Substitutions in a nanobody designed against a bacterial acylphosphatase

The target is a bacterial acylphosphatase, a small enzyme that hydrolyses acyl phosphates. The site comprises a loop running into the start of a helix, with neighbouring loop and strand residues and the C-terminus.

Target sequence: MAERRCWFVSGRVQGVWFRECTRREAERLGGLTGWVKNLPDGRVQVLAEGATDRLDALRLFLGEGPDLAAVERVMEASPPTTAGLEGFRVTG

Starting nanobody: QVQLQESGGGSVQAGGSLTLSCAASGYTDSIDAMGWFRQAPGKENEGVAAIFTGDGDTTYADSVKGRFTISRDNAKDTVYLRMNSLKPEDTAIYYCASEVKYPLPGGSSTYWGQGTQVTVSS

Backbone model:
């Protein structure tokens, strides 16, 4: 059964290739659709849909982040009601 | 689009120094950060250093701290990686990369150079 989750990632997470690395990790895990984008307040927002085990794995990646990032917090929030998702993309 | 042109790679003995440069052209106003990644044979691509285009803040991988310095020419869209105290473990293809803060429709959030080989012999 597909599940949808939304996360906000805080820290040094913009300008460190966080979005592209998140897209690559979602693609590597497989079975995930959604998006990742920069927010004006310096955070990164991630929306993902897929099986629970794939979402759990992606969440672990978000807590570590790519090599140049310094993740301080990952906060889960209610997912937006966006219509059908295709692929996993950087949207902003 | 953004194009990245790298230069400065080559061969050097352990303990030596090299400086890489990367010039950005095209739609460069959207670039938020520039940086360097490297890929050694049989290993995954890893981040080396990055510099924000706004405030000039820098970040480094732990493996290069104190040895490598990233800097940016304020008048140009060019970044440099000064590599000192080079070790055989630094041998890799070094890629310049840029990250766009908000990609345009149909554009990419990241752009990559062609890569330049750095070889450090003992």
């Amino acid at each position: 059964m597909a599940e949808r989750r939304c996360w906000f990632v805080s820290g040094r997470v913009q300008g460190v290739w966080f979005r592209e690395c998140t897209r690559r990790e979602a693609e590597r895990l497989g079975g995930l659709t959604g998006w990742v984008k920069n927010l004006p307040d310096g955070r990164v927002q991630v929306l993902a849909e897929g099986a629970t085990d794939r979402l759990d794995a992606l969440r672990l990646f978000l807590g570590e982040g790519p090599d140049l990032a310094a993740v301080e917090r990952v906060m889960e929030a209610s997912p937006p009601t966006t219509a059908g998702l295709e692929g996993f993309r950087v949207t902003g | 689009q953004v194009q990245l042109q790298e230069s400065g790679g080559g061969s050097v003995q352990a303990g030596g120094s090299l400086t890489l440069s990367c010039a950005a052209s095209g739609y460069t106003d959207s670039i938020d950060a520039m940086g360097w990644f490297r890929q050694a044979p049989g290993k995954e691509n890893e981040g080396v250093a990055a510099i924000f285009t706004g405030d000039g803040d820098t970040t480094y991988a732990d493996s290069v701290k104190g040895r490598f310095t990233i800097s940016r020419d304020n008048a140009k869209d060019t970044v440099y990686l000064r590599m000192n105290s080079l070790k055989p473990e630094d041998t890799a293809i070094y890629y310049c990369a840029s990250e766009v803060k908000y990609p345009l429709p149909g554009g990419s959030s990241t752009y990559w150079g062609q890569g330049t080989q750095v070889t450090v012999s003992s």

All structures and binding outcomes here are computed predictions, with no measurements behind them. Numbering is sequential along each chain and follows no antibody scheme. Residues belong to the nanobody unless marked as the target's.

In the starting model, A33, F37, A50, A97 and T110 surround target W17. In CDR3, E99 hydrogen-bonds to the backbone of target G15, V16 and W17 and forms a salt bridge with target R19. Each candidate is made from, and compared with, the parent sequence, meaning the best design so far.

Candidate 1 combines A97→N and S109→Y in CDR3, and predicted binding is sharply reduced. In the parent, A97 lies against target W17 and S109 against target V90. Both replacements are larger, so crowding is plausible, but the candidate cannot be placed reliably enough to show it.

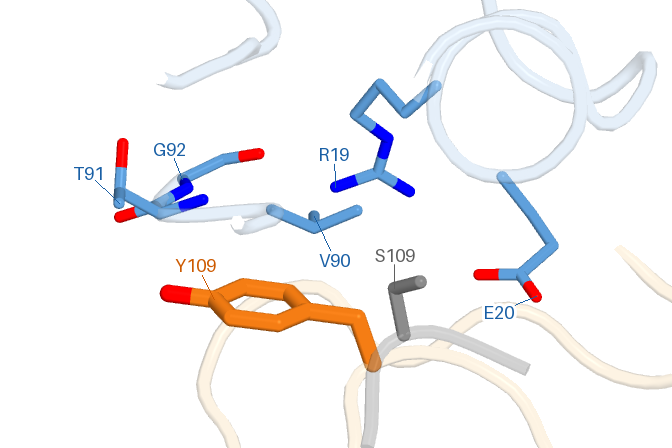
S109→Y beside target R19, E20 and V90, with the old side chain gray, the new one orange and target residues blue. Throughout, dashed lines are the polar contacts of just the one model drawn; the text follows the consensus of the predictions, so the two can differ.

Candidate 2, with E99→D, Y102→R and S109→E, is expected to be a weaker binder. Its modelled position is uncertain. Aspartate keeps the charge of E99 but is one methylene shorter, and may not reach both the target loop backbone and target R19. Replacing Y102, which grazes target N38, P40 and G92, or adding charge beside target V90 could also contribute.

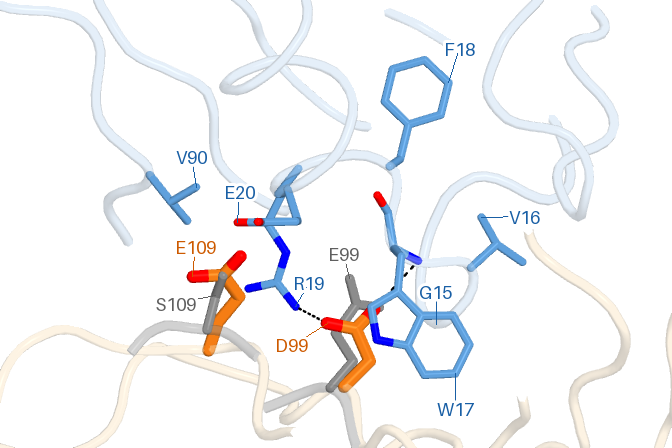
E99→D and S109→E with target G15 to E20 and V90.

For candidate 3, A33→S and E99→R, the predicted effect is strongly negative. No dependable complex emerges. Arginine would replace an acceptor of backbone hydrogen bonds with a donor and set a positive charge against target R19. Serine also adds polarity where CDR1 meets target G15 and W17.

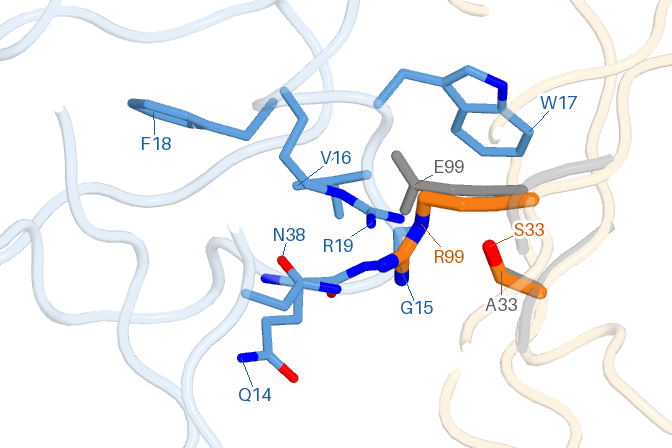
E99→R and A33→S, overlaid on the parent pose, near target G15, W17 and R19.

Candidate 4 carries D57→G, T59→I and V100→M and is predicted to destabilize the complex greatly. In the parent's CDR2, D57 pairs with target R12 and T59 rests on target L68, while V100 in CDR3 makes a backbone hydrogen bond to target R19. Glycine cannot keep the salt bridge, but without a trustworthy model the loss cannot be assigned to one substitution.

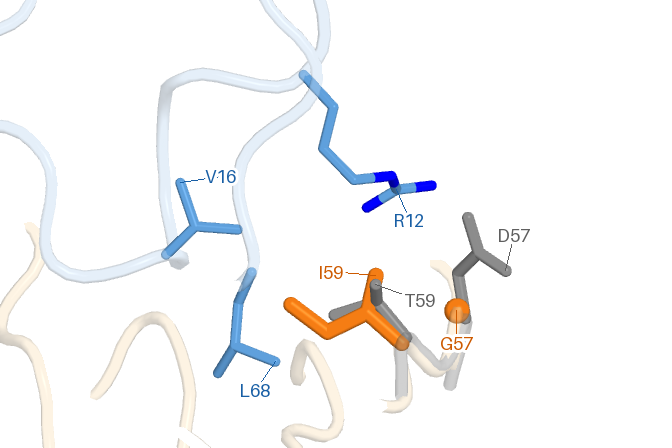
T59→I and D57→G, overlaid on the parent pose, near target R12, V16 and L68.

With A33→L, A97→F and S98→G in candidate 5, predicted binding is greatly reduced. Both alanines contact target W17, and S98 brushes it. The new arrangement is unresolved, but larger side chains may fill the space the indole ring needs, and glycine may loosen the base of CDR3.

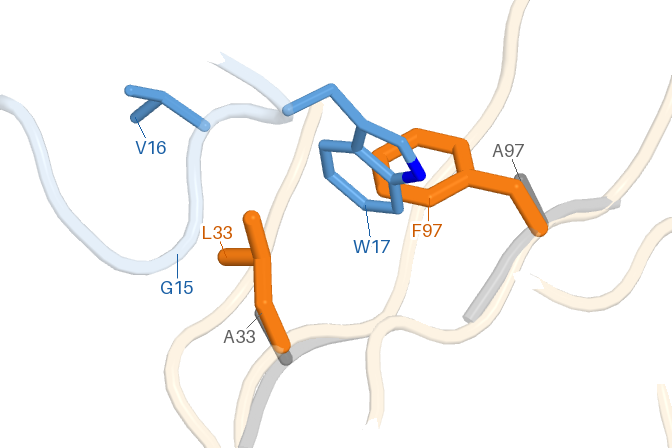
A33→L and A97→F, overlaid on the parent pose, near target G15, V16 and W17.

Candidate 6 introduces F52→Y, A97→Y and Y102→N, and the predicted effect is negative. F52 in CDR2 normally lies across target R12, Q14 and G15; the candidate's own contacts are uncertain. Bulk at position 97, beside target W17, is again a suspect, though the added hydroxyl at 52 and the lost ring at 102 may matter too.

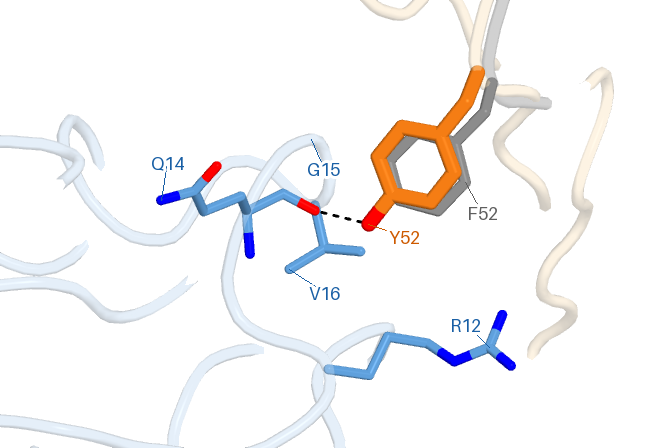
F52→Y beside target R12, Q14, G15 and V16.

Candidate 7, bearing A97→V, S98→F and P103→N, is expected to be a much weaker binder. It enlarges two residues near target W17 and removes the proline that meets target G92. No clear binding mode is found, so crowding and a more flexible CDR3 are only possible explanations.

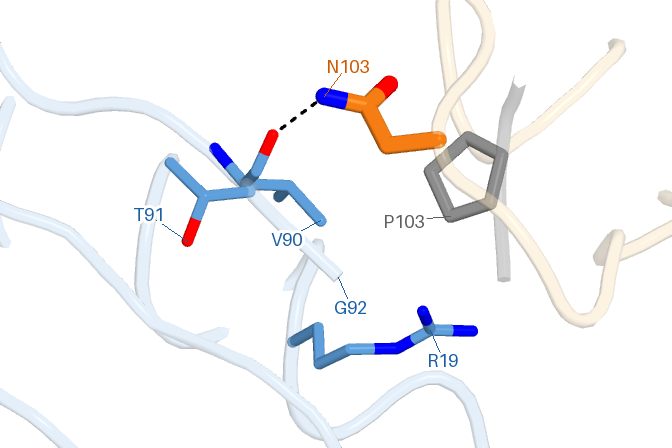
P103→N near target R19, V90, T91 and G92.

In candidate 8, D29→G, F52→R and S109→A are predicted to destabilize the complex severely. D29 in CDR1 has no persistent target contact, whereas F52 covers the loop around target Q14 and S109 touches target V90. The candidate has no reliable orientation, and the old contacts do not single out a cause.

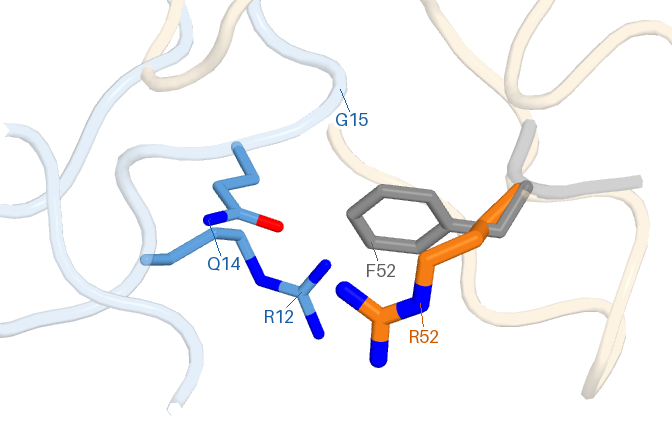
F52→R, overlaid on the parent pose, near target R12, Q14 and G15.

Candidate 9 has D57→E, V100→T and T110→D, and predicted binding is essentially unchanged. E57 keeps the salt bridge to target R12, and T100 keeps the backbone bond to target R19. D110 gives up contact with target W17 and sits near the like charge of target E20. Elsewhere, F52 leaves target Q14 and P103 gains target T91. These changes may be minor or may offset one another, and the starting design remains the parent.

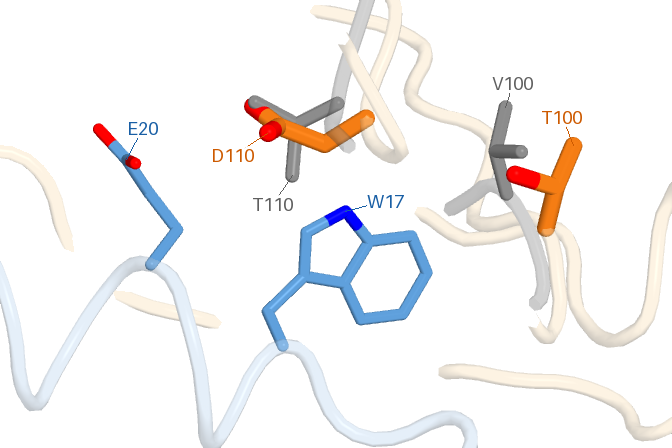
T110→D and V100→T with target W17 and E20.

Candidate 10 pairs G35→I with F52→Y, and predicted binding is reduced. G35 in CDR1 only skims target W17; I35 instead presses on target V16, while Y52 holds no steady contact. Target W17 loses A33 and A50 and meets W112, and framework G47 loses its backbone bond to target D67. The pattern suggests that added bulk shifts the nanobody on the site.

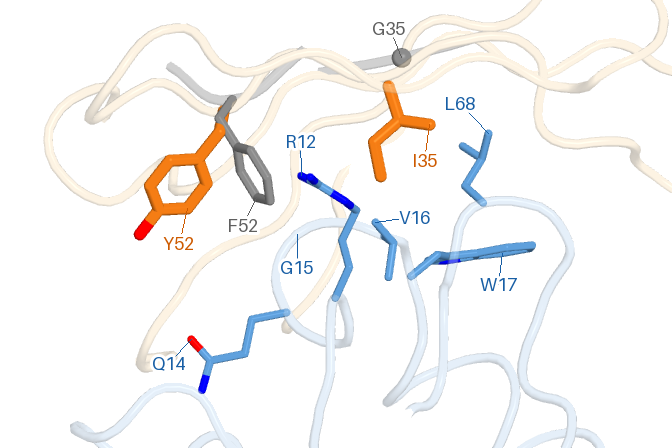
F52→Y and G35→I with target R12, Q14 to W17 and L68.

Candidate 11 brings together V100→T, Y102→W and G107→R, and predicted binding is improved. W102 settles against target P40, which tyrosine only grazed. T100 preserves the backbone bond to target R19, and position 107 still makes no lasting contact. The broader ring may help, although its contribution is not isolated. All three substitutions enter the parent sequence.

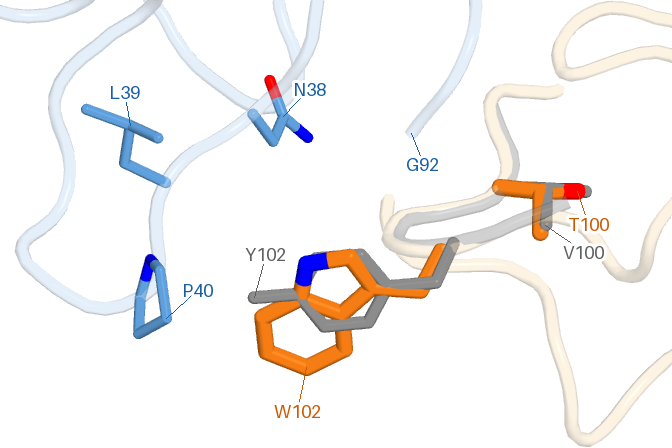
Y102→W and V100→T with target N38, L39, P40 and G92.

For candidate 12, F52→W and E99→Q, the predicted effect is strongly negative. Glutamine has nearly the shape of glutamate but cannot form the salt bridge with target R19, which suggests that charge matters here. The complex is poorly defined, however, and a larger ring against target Q14 and G15 could share the blame.

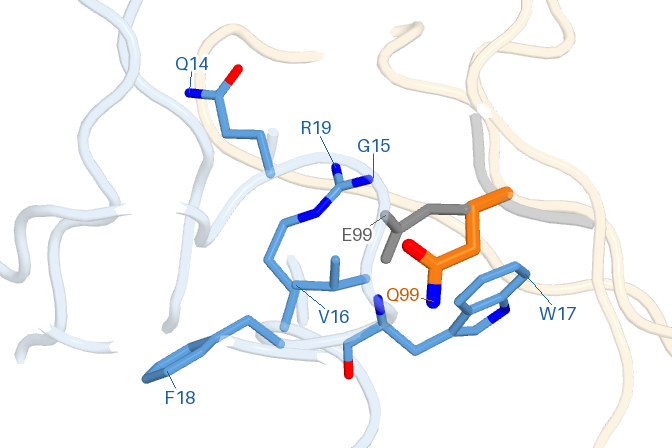
E99→Q, overlaid on the parent pose, beside target Q14 to R19.

Candidate 13 makes the exchanges T59→S and S98→T, leaving predicted binding about the same. S59 retains a hydrogen bond to the backbone of target L68 but loses packing against target R12 and L68. T98 keeps the backbone bond to target W17 that S98 makes in this parent. Preserving these bonds may be enough; neither substitution is carried forward.

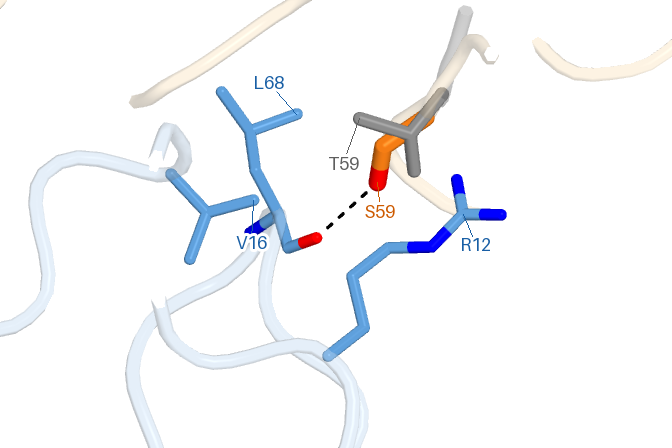
T59→S beside target R12, V16 and L68.

Candidate 14, with F52→W, E99→S and S109→N, is expected to be a far weaker binder. It cannot be positioned with confidence. Serine at 99 is uncharged and probably too short to link the target loop with target R19. S109 only brushes target R19 and V90 in this parent, but neither its replacement nor W52 can be excluded as a cause.

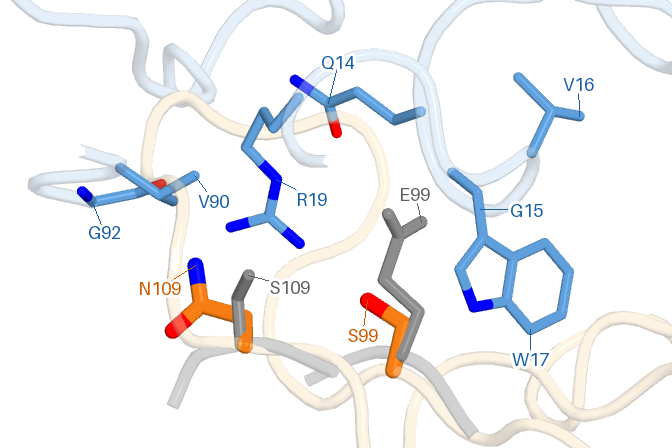
E99→S and S109→N, overlaid on the parent pose, near target G15, W17, R19 and V90.

In candidate 15, F52→R, D55→N and S108→D are predicted to stabilize the complex. R52 lies along target Q14 and G15 as phenylalanine did, and positions 55 and 108 have no steady contact before or after. P103 gains target V90 and T91, while D57 loses its salt bridge to target R12, T59 its bond to target L68, and E99 its packing on target G15. These contacts do not readily explain the gain. All three substitutions join the parent sequence, including the F52→R seen in candidate 8, which shows how little a group's outcome says about one member.

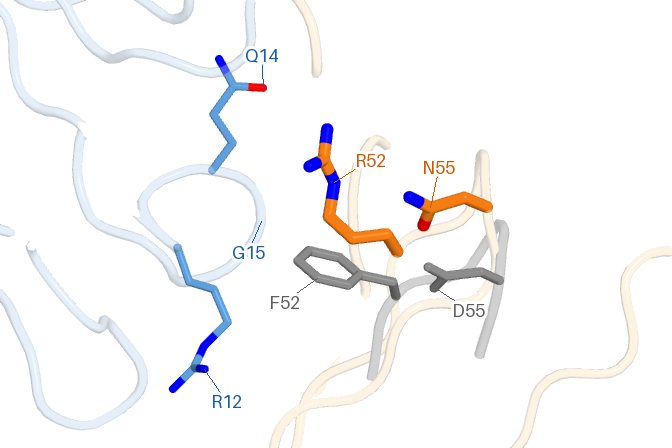
F52→R and D55→N with target R12, Q14 and G15.

Candidate 16 contains D32→G and P105→A, and predicted binding is reduced. The faint contact of D32 in CDR1 with target G15 and N38 disappears, while position 105 stays unengaged. R52 leaves target Q14 and G15, and E99 loses its bond to target V16, although S98 regains a bond to target W17 and E99 its packing on target G15. Both substitutions add backbone freedom, so the original residues may help hold the loops in shape.

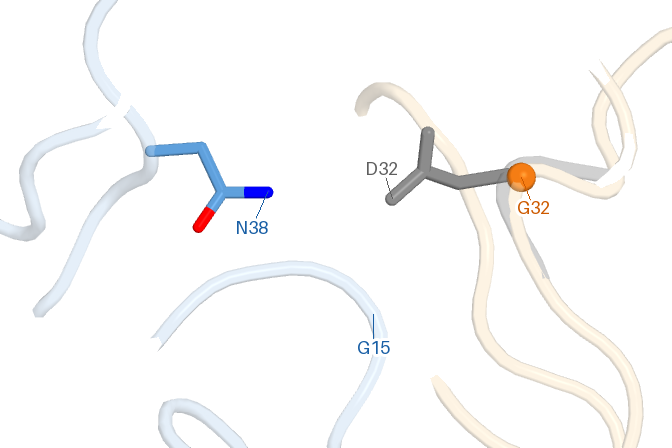
D32→G near target G15 and N38.

With E99→T and S109→D, candidate 17 has a strongly negative predicted effect. Its geometry is uncertain, but threonine removes the charge paired with target R19. In this parent S109 hydrogen-bonds to target E20, so aspartate could turn an attraction into a repulsion.

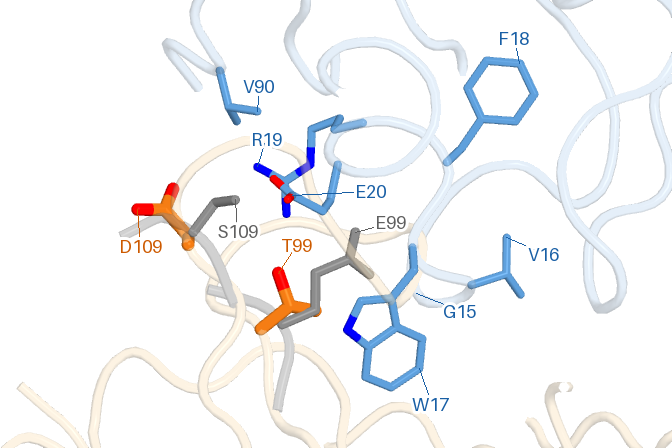
E99→T and S109→D, overlaid on the parent pose, near target W17, R19, E20 and V90.

Candidate 18 carries T100→E and W102→Y, and predicted binding is improved. E100 keeps the backbone bond to target R19, and the restored tyrosine rests on target G92, which W102 by now only skims. E99 loses its bond to target G15, and P103 its contact with target T91. Extra negative charge near target R19 may help, although no new salt bridge appears and the two effects cannot be separated. Both substitutions are kept.

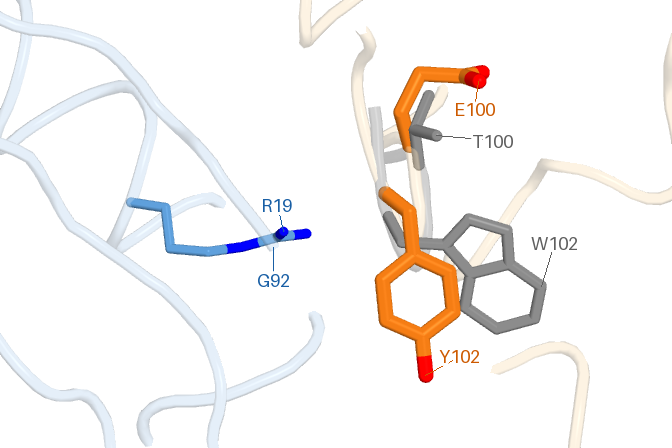
T100→E and W102→Y with target R19 and G92.

Candidate 18 is the best design overall and is expected to be a much stronger binder than the start. Its net substitutions are F52→R, D55→N, V100→E, G107→R and S108→D.

Final nanobody: QVQLQESGGGSVQAGGSLTLSCAASGYTDSIDAMGWFRQAPGKENEGVAAIRTGNGDTTYADSVKGRFTISRDNAKDTVYLRMNSLKPEDTAIYYCASEEKYPLPGRDSTYWGQGTQVTVSS

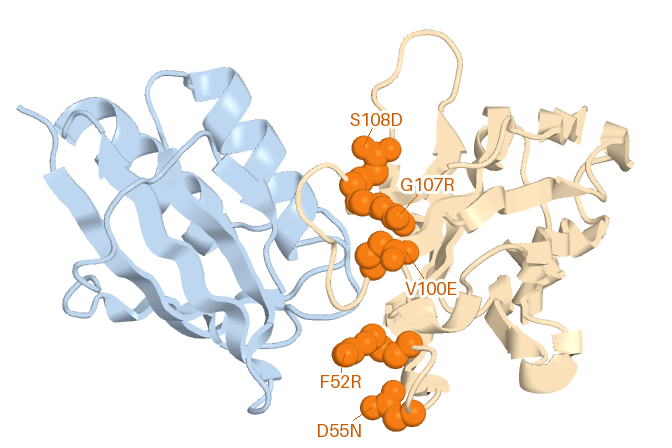
The final complex, with the target pale blue, the nanobody pale orange and side chains that differ from the start as orange spheres.

The predictions favor a binder organized around target W17 and R19. The tryptophan is met by F37, A50, A97 and T110, with small residues nearby at 33 and 35. Glutamate at 99 supplies the reach and charge to join the target loop backbone to target R19. Positions 100 and 101 add backbone bonds to that arginine, which may be why 100 accepts valine, threonine or glutamate.

Around this centre, the models favor arginine or phenylalanine at 52 against target Q14 and G15, a small hydroxyl residue at 59 near target L68, and the G47 backbone bond to target D67. An aromatic ring at 102 and proline at 103 meet the target's C-terminal segment, and serine at 109 fits between target E20 and V90.

The predictions argue against replacing E99, enlarging 33, 35 or 97, placing an acid at 109, or loosening the loops at 32 and 105. Because every candidate changes several residues, these preferences are inferences, firmest for E99 and A97, where many different replacements all accompany reduced predicted binding.